Student: The target is CheW from Desulfurobacteriaceae: MNEKINEEMNIVGVEDLIGEIKEKEIQVIAFRLKDELVSVPIEQVVEITNNRDITPVPKAPSYVIGVMNLRGKIVPVINLKEHLGIKDEIPEDVYTKNKIVIVETPKGEVGIIVDEIVGSIKFLEGDVLPEPIGTIGIDVKYISGVVQLEGELLIILNIESIFNQEV
The starting minibinder is: SYFEILKKEGLSIYDLQMAIIEIMAEQLEKYLSEEEKEKLAEKFREAFKNQDDQEFFFDTLKILQKASDGKDLSQEEVEYLKKKLQ

A model of the two together, with the target as the first chain:
Amino acid sequence: MNEKINEEMNIVGVEDLIGEIKEKEIQVIAFRLKDELVSVPIEQVVEITNNRDITPVPKAPSYVIGVMNLRGKIVPVINLKEHLGIKDEIPEDVYTKNKIVIVETPKGEVGIIVDEIVGSIKFLEGDVLPEPIGTIGIDVKYISGVVQLEGELLIILNIESIFNQEV
Amino acid sequence: SYFEILKKEGLSIYDLQMAIIEIMAEQLEKYLSEEEKEKLAEKFREAFKNQDDQEFFFDTLKILQKASDGKDLSQEEVEYLKKKLQ
């Protein structure tokens, strides 16, 4: 009786210990928007590409750079700096010289114009903090959280909140 | 303001589609009938929504850019649009 119970507890205990030993890791793709370190969860990143031919859309809102043909897909290309409170001018050559992070949204694939690709960053879920109100000047609904890295803040975007629609 | 509304509700890809429809209504009046403009707008919307016919989408968008810049469309450009409505 006790040996049978102990073996069941050991089997359950090993599975619990595996879960306890391995804290959840989060992986993001990080990039620069001007001087800010910004990121998207890697599960939401479709592709990273550069120097794509972007076709402008007349009368589109200022945050819409244009559209591109990505292997037969029509992919909108967006500048997020306005929504993140980052004042910066869009280069005149953005339509041919660009760096783009393509993300999956509820409404399809969208490209984000970025200034630099930083790469993949991993951290523990417990390192993620809520954005302090008023620190970045961004509506907190666009941010999933922040991580303090060596001397700078990593911003994790909320893609679903950024790309929702009301019709 | 319109900008403040967009900021509160997030970025809207719907605004891309609405901008294109507005250009068609304003800039193609002298080339296409109202029925033709409605059909063109529908085809453009479906190309985006269904993620097909990208050649039509980008060719039409370039024609709309020219019209939005205040330039007259060529006969070939008008015939292209009309041919796609069949």
């Amino acid at each position: 009786m006790n040996e049978k119970i102990n073996e069941e507890m050991n089997i359950v205990g090993v599975e619990d210990l595996i879960g306890e030993i391995k804290e959840k890791e989060i992986q993001v793709i990080a990039f620069r928007l001007k001087d800010e370190l910004v990121s998207v969860p890697i599960e939401q990143v479709v592709e990273i590409t550069n120097n794509r031919d972007i076709t402008p859309v007349p009368k589109a809102p200022s945050y819409v750079i244009g559209v591109m043909n990505l292997r037969g897909k029509i992919v909108p290309v967006i500048n997020l700096k306005e929504h993140l409170g980052i004042k910066d001018e869009i280069p005149e050559d953005v339509y041919t010289k660009n760096k783009i992070v393509i993300v999956e949204t509820p409404k399809g694939e969208v490209g984000i114009i970025v200034d630099e690709i930083v790469g993949s960053i991993k951290f523990l879920e417990g390192d993620v903090l809520p954005e302090p109100i008023g620190t970045i000047g961004i509506d907190v609904k666009y941010i999933s959280g922040v991580v303090q890295l060596e001397g700078e803040l990593l911003i994790i975007l909320n893609i679903e909140s950024i790309f929702n629609q009301e019709v | 303001s319109y900008f403040e509304i967009l900021k509160k509700e997030g970025l809207s890809i719907y605004d891309l589609q609405m901008a294109i429809i507005e250009i068609m209504a304003e800039q193609l009046e002298k080339y296409l009938s109202e029925e033709e403009k409605e059909k063109l707008a529908e085809k453009f919307r479906e190309a985006f929504k269904n993620q097909d016919d990208q050649e039509f989408f980008f060719d039409t968008l370039k024609i709309l850019q020219k019209a939005s810049d205040g330039k007259d469309l060529s006969q070939e450009e008008v015939e292209y649009l009309k041919k796609k409505l069949q």

Tutor: Every structure and every effect on binding here comes from a model, with nothing measured.

Student: What happens to binding if the binder's Ile13 goes to Asp, Glu26 to Asp and Ala47 to Tyr? Ile13 packs against target Lys107, Glu26 forms a salt bridge with target Lys59, and Ala47 grazes target Ile74.

Tutor: Predicted binding weakens, so the starting design remains the parent. The variant cannot be placed reliably. Burying a charge or shortening the salt-bridge partner could hurt, but the swaps cannot be separated.

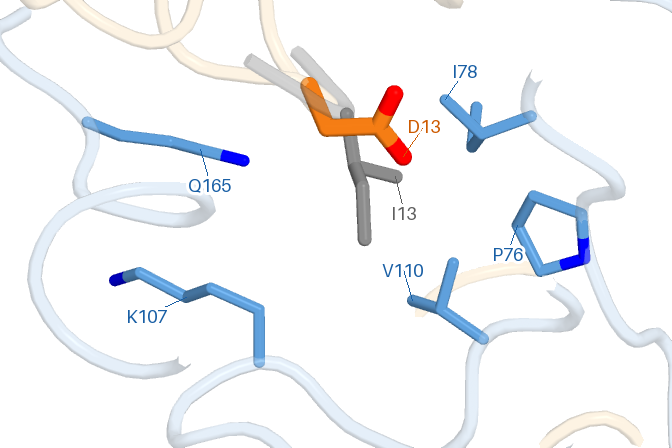
Ile13 to Asp, overlaid on the parent's pose, with the old side chain gray, the new one orange, and target residues including Pro76, Lys107 and Val110 blue. The close-ups each come from a single predicted structure, whose polar contacts are dashed; only those that persist from model to model count as bonds in the text.

Student: True or false: Ile13 to Pro with Phe57 to Leu would cost binding. They touch target Lys107 and Ile74, respectively.

Tutor: True, a large loss is predicted. Again no dependable pose emerges. Proline lacks a backbone NH and leucine offers less surface than phenylalanine; either might matter.

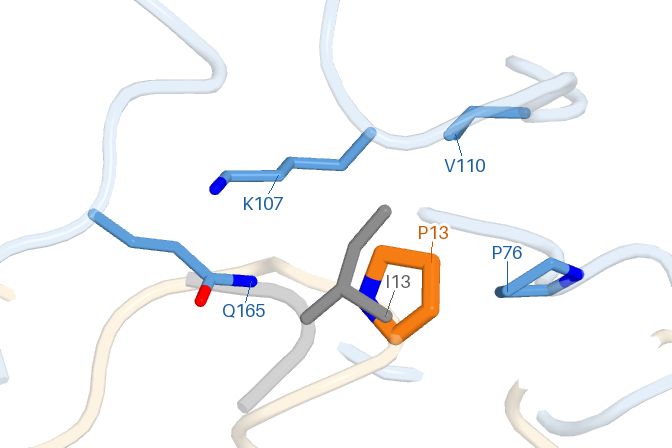
Ile13 to Pro, overlaid on the parent's pose near target Pro76, Lys107 and Val110.

Student: Can I order Gln27 to Glu without worrying about binding? Gln27 has no consistent target contact.

Tutor: Yes, predicted binding holds about steady. Glutamate finds no lasting partner either, which probably explains the indifference. The parent stays.

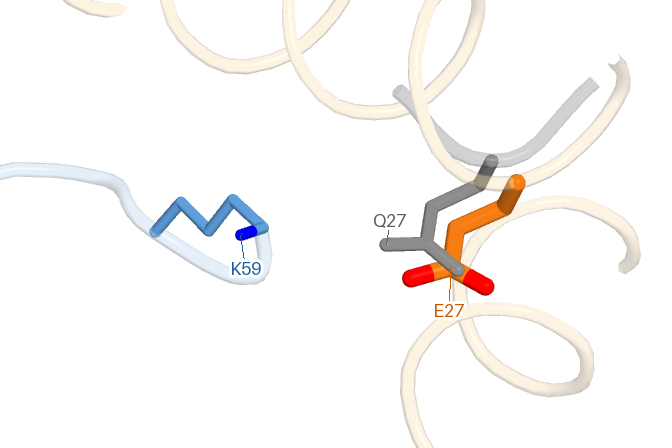
Gln27 to Glu, with target Lys59.

Student: What follows from Gln54 to Ile plus Leu61 to Ile? Gln54 rests on target Gly72 and Ile74, and Leu61 on target Thr55 and Val57.

Tutor: Predicted binding strengthens, and this becomes the parent. Ile54 adds target Lys73, while Ile61 keeps only Thr55. The binder shifts, bringing its Phe3 against target Pro61 and Tyr63. A nonpolar residue at 54 plausibly suits the Ile74 surface, though neither swap is isolated.

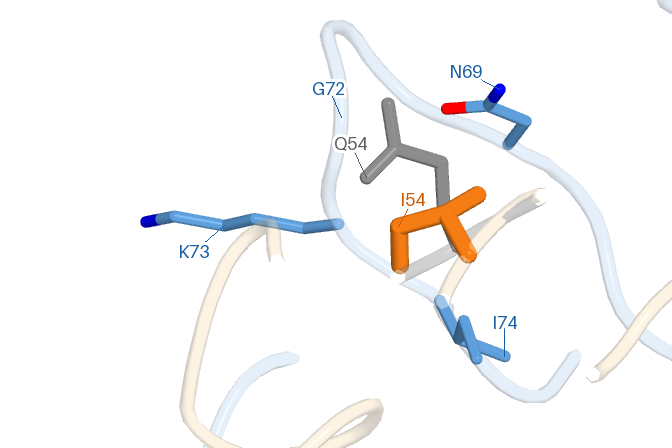
Gln54 to Ile, beside target Gly72, Lys73 and Ile74.

Student: True or false: Leu11 to Val with Met24 to Trp loses binding. Leu11, in a loop, contacts target Tyr63, His83, Ile162 and Phe163; Met24 brushes target Val57.

Tutor: True, the predicted drop is large. Val11 keeps those contacts and adds target Ile78, but Trp24 finds no stable partner and the pose moves. The contacts leave the size of the loss unexplained.

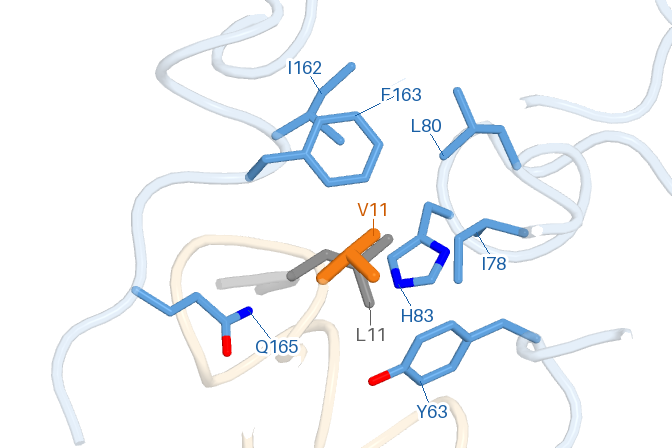
Leu11 to Val, among target Tyr63, Ile78, His83 and Phe163.

Student: Is it safe to order Gly10 to Ala, Leu11 to Met and Leu16 to Ile? Gly10 skims target His83, Ile162 and Gln165, Leu11 sits as before, and Leu16 lies on target Pro76.

Tutor: Yes, binding is expected to improve greatly, making this the parent. Ala10's backbone hydrogen-bonds to target His83, Met11 touches only lightly, and Ile16 extends to target Ile78 and Phe163. Better filling of that hydrophobic patch may help, but the credit belongs to the set.

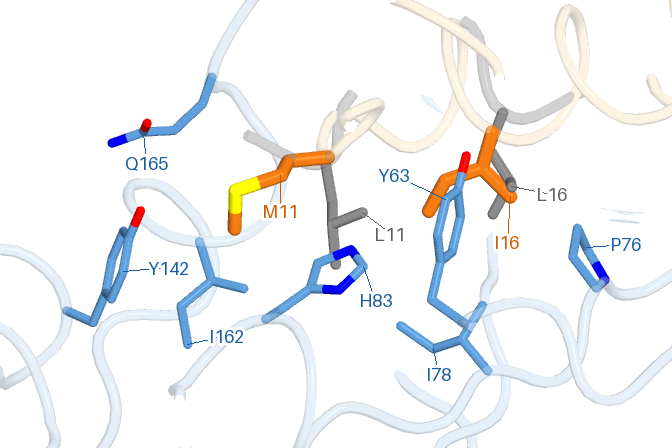
Leu11 to Met and Leu16 to Ile, near target Tyr63, Pro76, Ile78 and His83.

Student: What do Lys8 to Asp, Phe48 to Leu and Phe58 to Tyr do? Lys8 grazes target Tyr63, Phe48 covers target Ile74 and Pro76, and Phe58 meets target Thr55, Val67, Met68 and Asn69.

Tutor: Predicted binding falls sharply, with no trustworthy pose. Shrinking one packed ring and adding a hydroxyl to another may spoil the fit, although Asp8 could contribute.

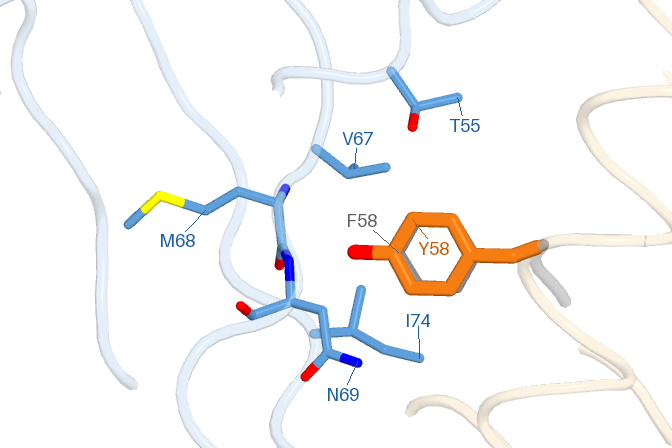
Phe58 to Tyr, beside target Thr55, Val67, Met68 and Asn69.

Student: True or false: Ala10 to Asn, Met11 to Ile and Met24 to Ile would cost binding. Ala10 bonds to target His83, Met11 lightly touches the same area, and Met24 now packs on target Val57.

Tutor: True, the model predicts a loss. Ile11 settles against target Tyr63, His83 and Phe163, but Asn10 lacks the hydrogen bond and Ile24 leaves Val57. Those losses may outweigh the new packing.

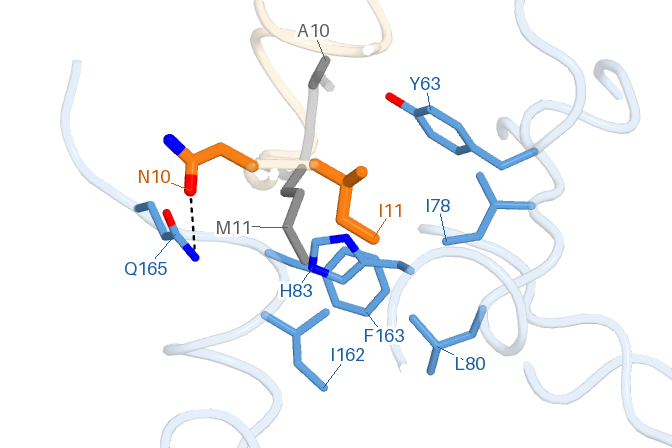
Met11 to Ile and Ala10 to Asn, near target Tyr63, His83 and Phe163.

Student: Can I order Gln27 to Glu on this parent? Gln27 now lies against target Pro58 and Lys59 and hydrogen-bonds to Pro58's backbone.

Tutor: No, binding likely drops. Glu27 loses these contacts and the pose shifts. Glutamine's amide can donate a hydrogen bond to a backbone carbonyl, and charged glutamate cannot. The swap was probably harmless earlier because that bond had not formed.

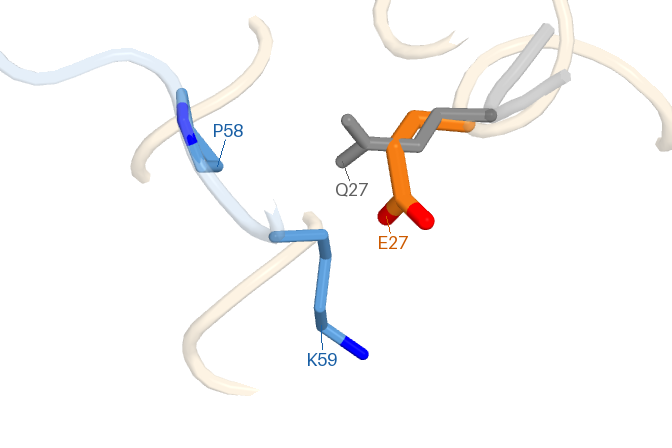
Gln27 to Glu, beside target Pro58 and Lys59.

Student: What comes of Met11 to Phe, Ile20 to Ala and Ala47 to Ile? Met11 skims the target's His83 area, Ile20 packs on target Val57, Val64 and Pro76, and Ala47 grazes target Ile74.

Tutor: Modelled binding becomes much weaker. Phe11 packs widely, including target Ile78 and Leu80, and Ile47 still only grazes. Ala20 loses its contacts and the binder shifts. A gap at 20 is a plausible cause, though not isolated.

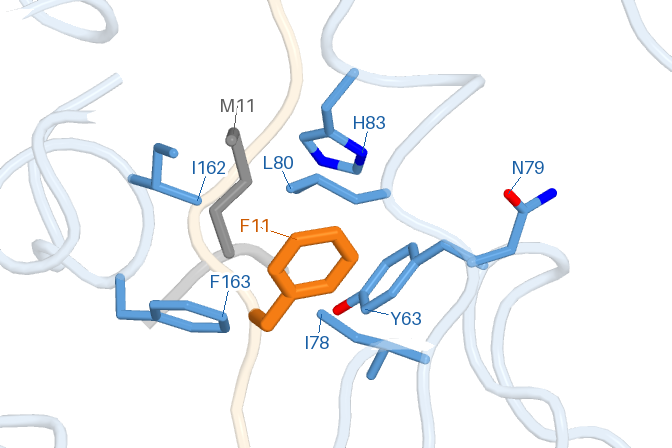
Met11 to Phe, among target Tyr63, Ile78, Leu80, His83 and Phe163.

Student: True or false: Glu9 to Ala costs binding. Glu9 only just reaches target Tyr63.

Tutor: False, predicted binding is retained. Ala9 merely brushes target His83, so neither side chain seems to contribute much. The parent keeps Glu9.

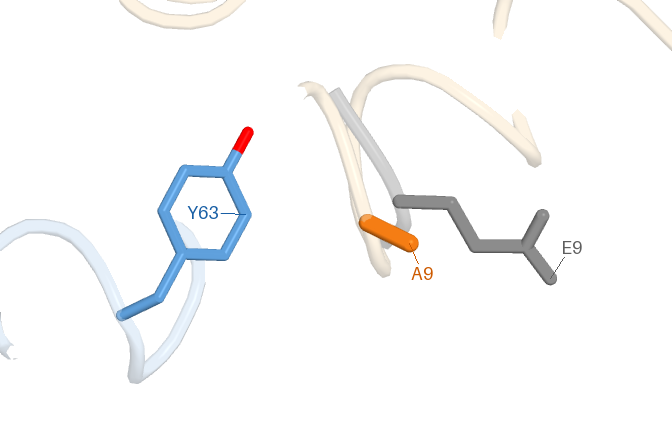
Glu9 to Ala, with target Tyr63.

Student: Could I safely order Gln27 to Met with Phe58 to Val? Gln27 bonds to target Pro58, and Phe58 spans target Thr55, Val67, Met68 and Asn69.

Tutor: No, binding likely drops steeply. Met27 still packs on target Pro58 and Lys59 but lacks the hydrogen bond, Val58 only grazes target Ile74, and the pose moves. Both the amide and the ring may be missed.

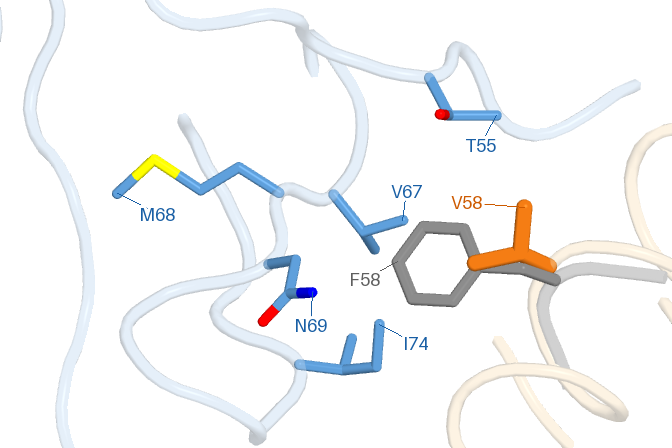
Phe58 to Val, near target Thr55, Val67, Asn69 and Ile74.

Student: How does binding respond to Ala10 to Ile, Ile16 to Phe and Phe57 to Ile? Ala10 bonds to target His83, Ile16 contacts target Pro76, Ile78 and Phe163, and Phe57 covers target Val67 and Ile74.

Tutor: It is predicted to weaken greatly. In a shifted pose, Ile10 takes over target Ile78 and Phe163, Phe16 trades them for target Val57 and Val64, and Ile57 loses Val67. The added bulk may force a poorer arrangement around the loop.

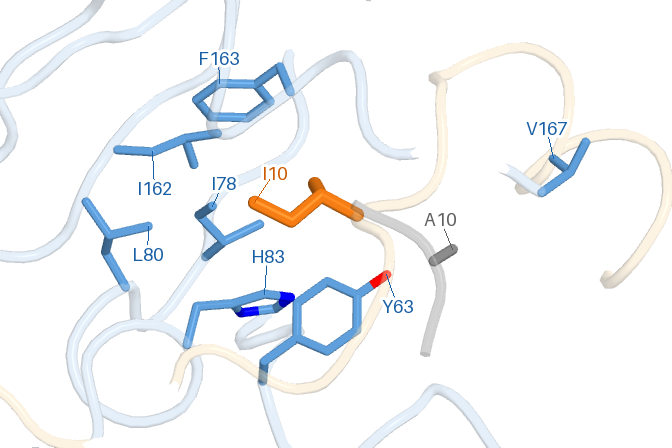
Ala10 to Ile, among target Tyr63, Ile78, His83 and Phe163.

Student: True or false: Ile13 to Leu would cost binding. Ile13 now touches target Thr105, Lys107 through Val110, and Phe163, with a backbone hydrogen bond to Phe163.

Tutor: False, it gains predicted binding and becomes the parent. Leu13 keeps that bond and the packing on target Lys107, Gly108 and Val110, gives up the rest, and reaches target Pro76. Leucine branches farther from the backbone, which may suit this hollow and its own helix better.

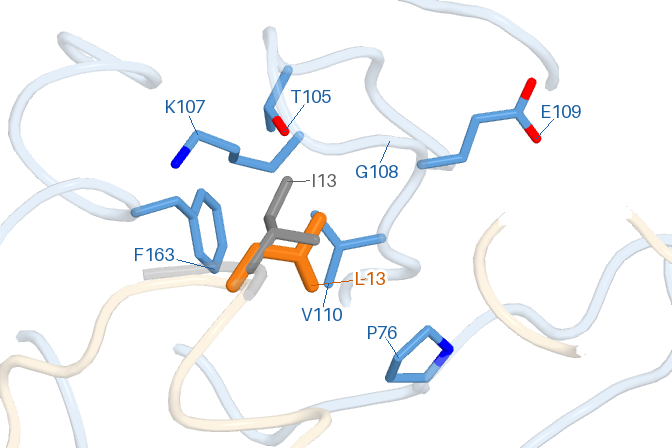
Ile13 to Leu, among target Pro76, Lys107, Val110 and Phe163.

Student: Can I order Met11 to Ile alone without losing binding? Met11 now rests on target Tyr63 and His83.

Tutor: No, a large drop is expected. Ile11 adds target Ile162 and Phe163, but the pose shifts, binder Leu13 loses its backbone bond, and binder Ile16 leaves target Ile78. Branching next to the backbone may distort this loop, which would also fit the earlier Val11 and Ile11 variants.

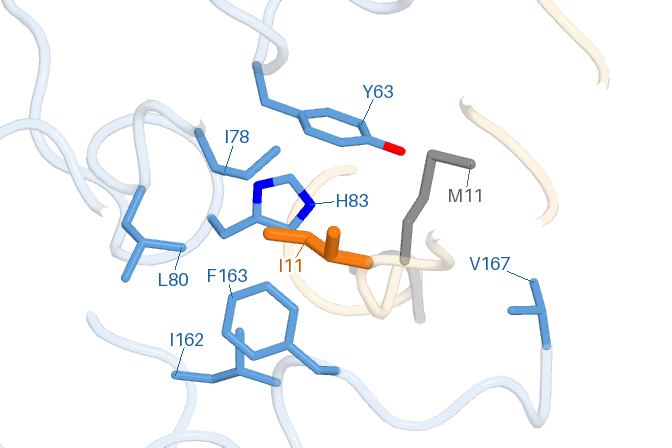
Met11 to Ile, near target Tyr63, His83, Ile162 and Phe163.

Student: What is the effect of Glu9 to Ile, Ile20 to Phe and Phe57 to Tyr? Glu9 grazes target His83, Ile20 packs on target Val57 and Val64, and Phe57 on target Val67 and Ile74.

Tutor: Computed binding becomes far weaker. Ile9 nestles among target Ile78, Leu80, Val110 and Ile159 in an altered pose, while binder Leu13 loses its side-chain packing there. Phe20 loses Val64 and Tyr57 loses Val67. The new hydrophobic residue may compete with Leu13 for this region.

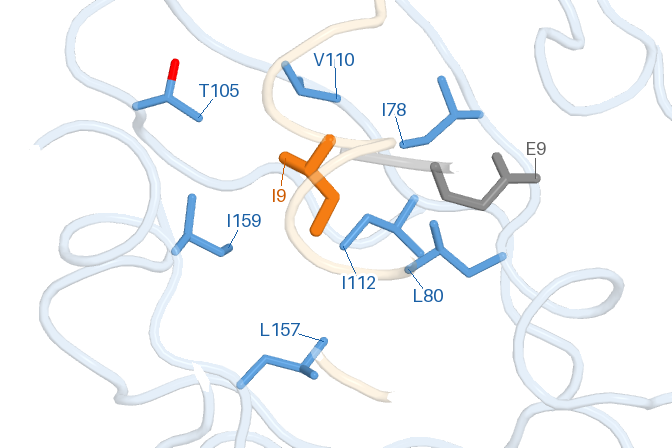
Glu9 to Ile, with the parent overlaid on the new pose near target Ile78, Leu80, Val110 and Ile159.

Student: Which design is best overall?

Tutor: The Leu13 variant, which also carries Ala10, Met11, Ile16, Ile54 and Ile61. It has a confidently modelled interface and is predicted to bind far better than the start: SYFEILKKEAMSLYDIQMAIIEIMAEQLEKYLSEEEKEKLAEKFREAFKNQDDIEFFFDTIKILQKASDGKDLSQEEVEYLKKKLQ

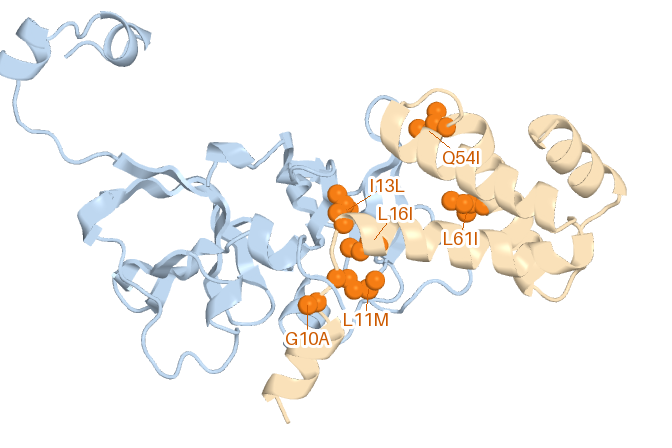
The final complex, with the target pale blue, the binder pale orange, and changed side chains as orange spheres.

Student: What does this target want from a binder?

Tutor: The predictions favor a broad hydrophobic face. Binder Leu13 fits by target Pro76 and Val110, while aliphatic Ile16 and Ile20 cover target Ile78, Phe163, Val57 and Val64. Binder Phe48, Ile54, Phe57 and Phe58 cover the target's Val67 to Pro76 stretch, with Ile61 on Thr55. The binder loop does best with small Ala10 and flexible Met11, and position 27 favors an amide that can bond to target Pro58.

Single swaps argue against Ile11 and, once that bond exists, Glu27. Combined swaps caution against replacing those phenylalanines, resizing position 20, adding bulk at 9, 10 or 16, or putting Asp or Pro at 13. Extra contacts at one residue often accompany weaker predicted binding when its neighbors lose their hold.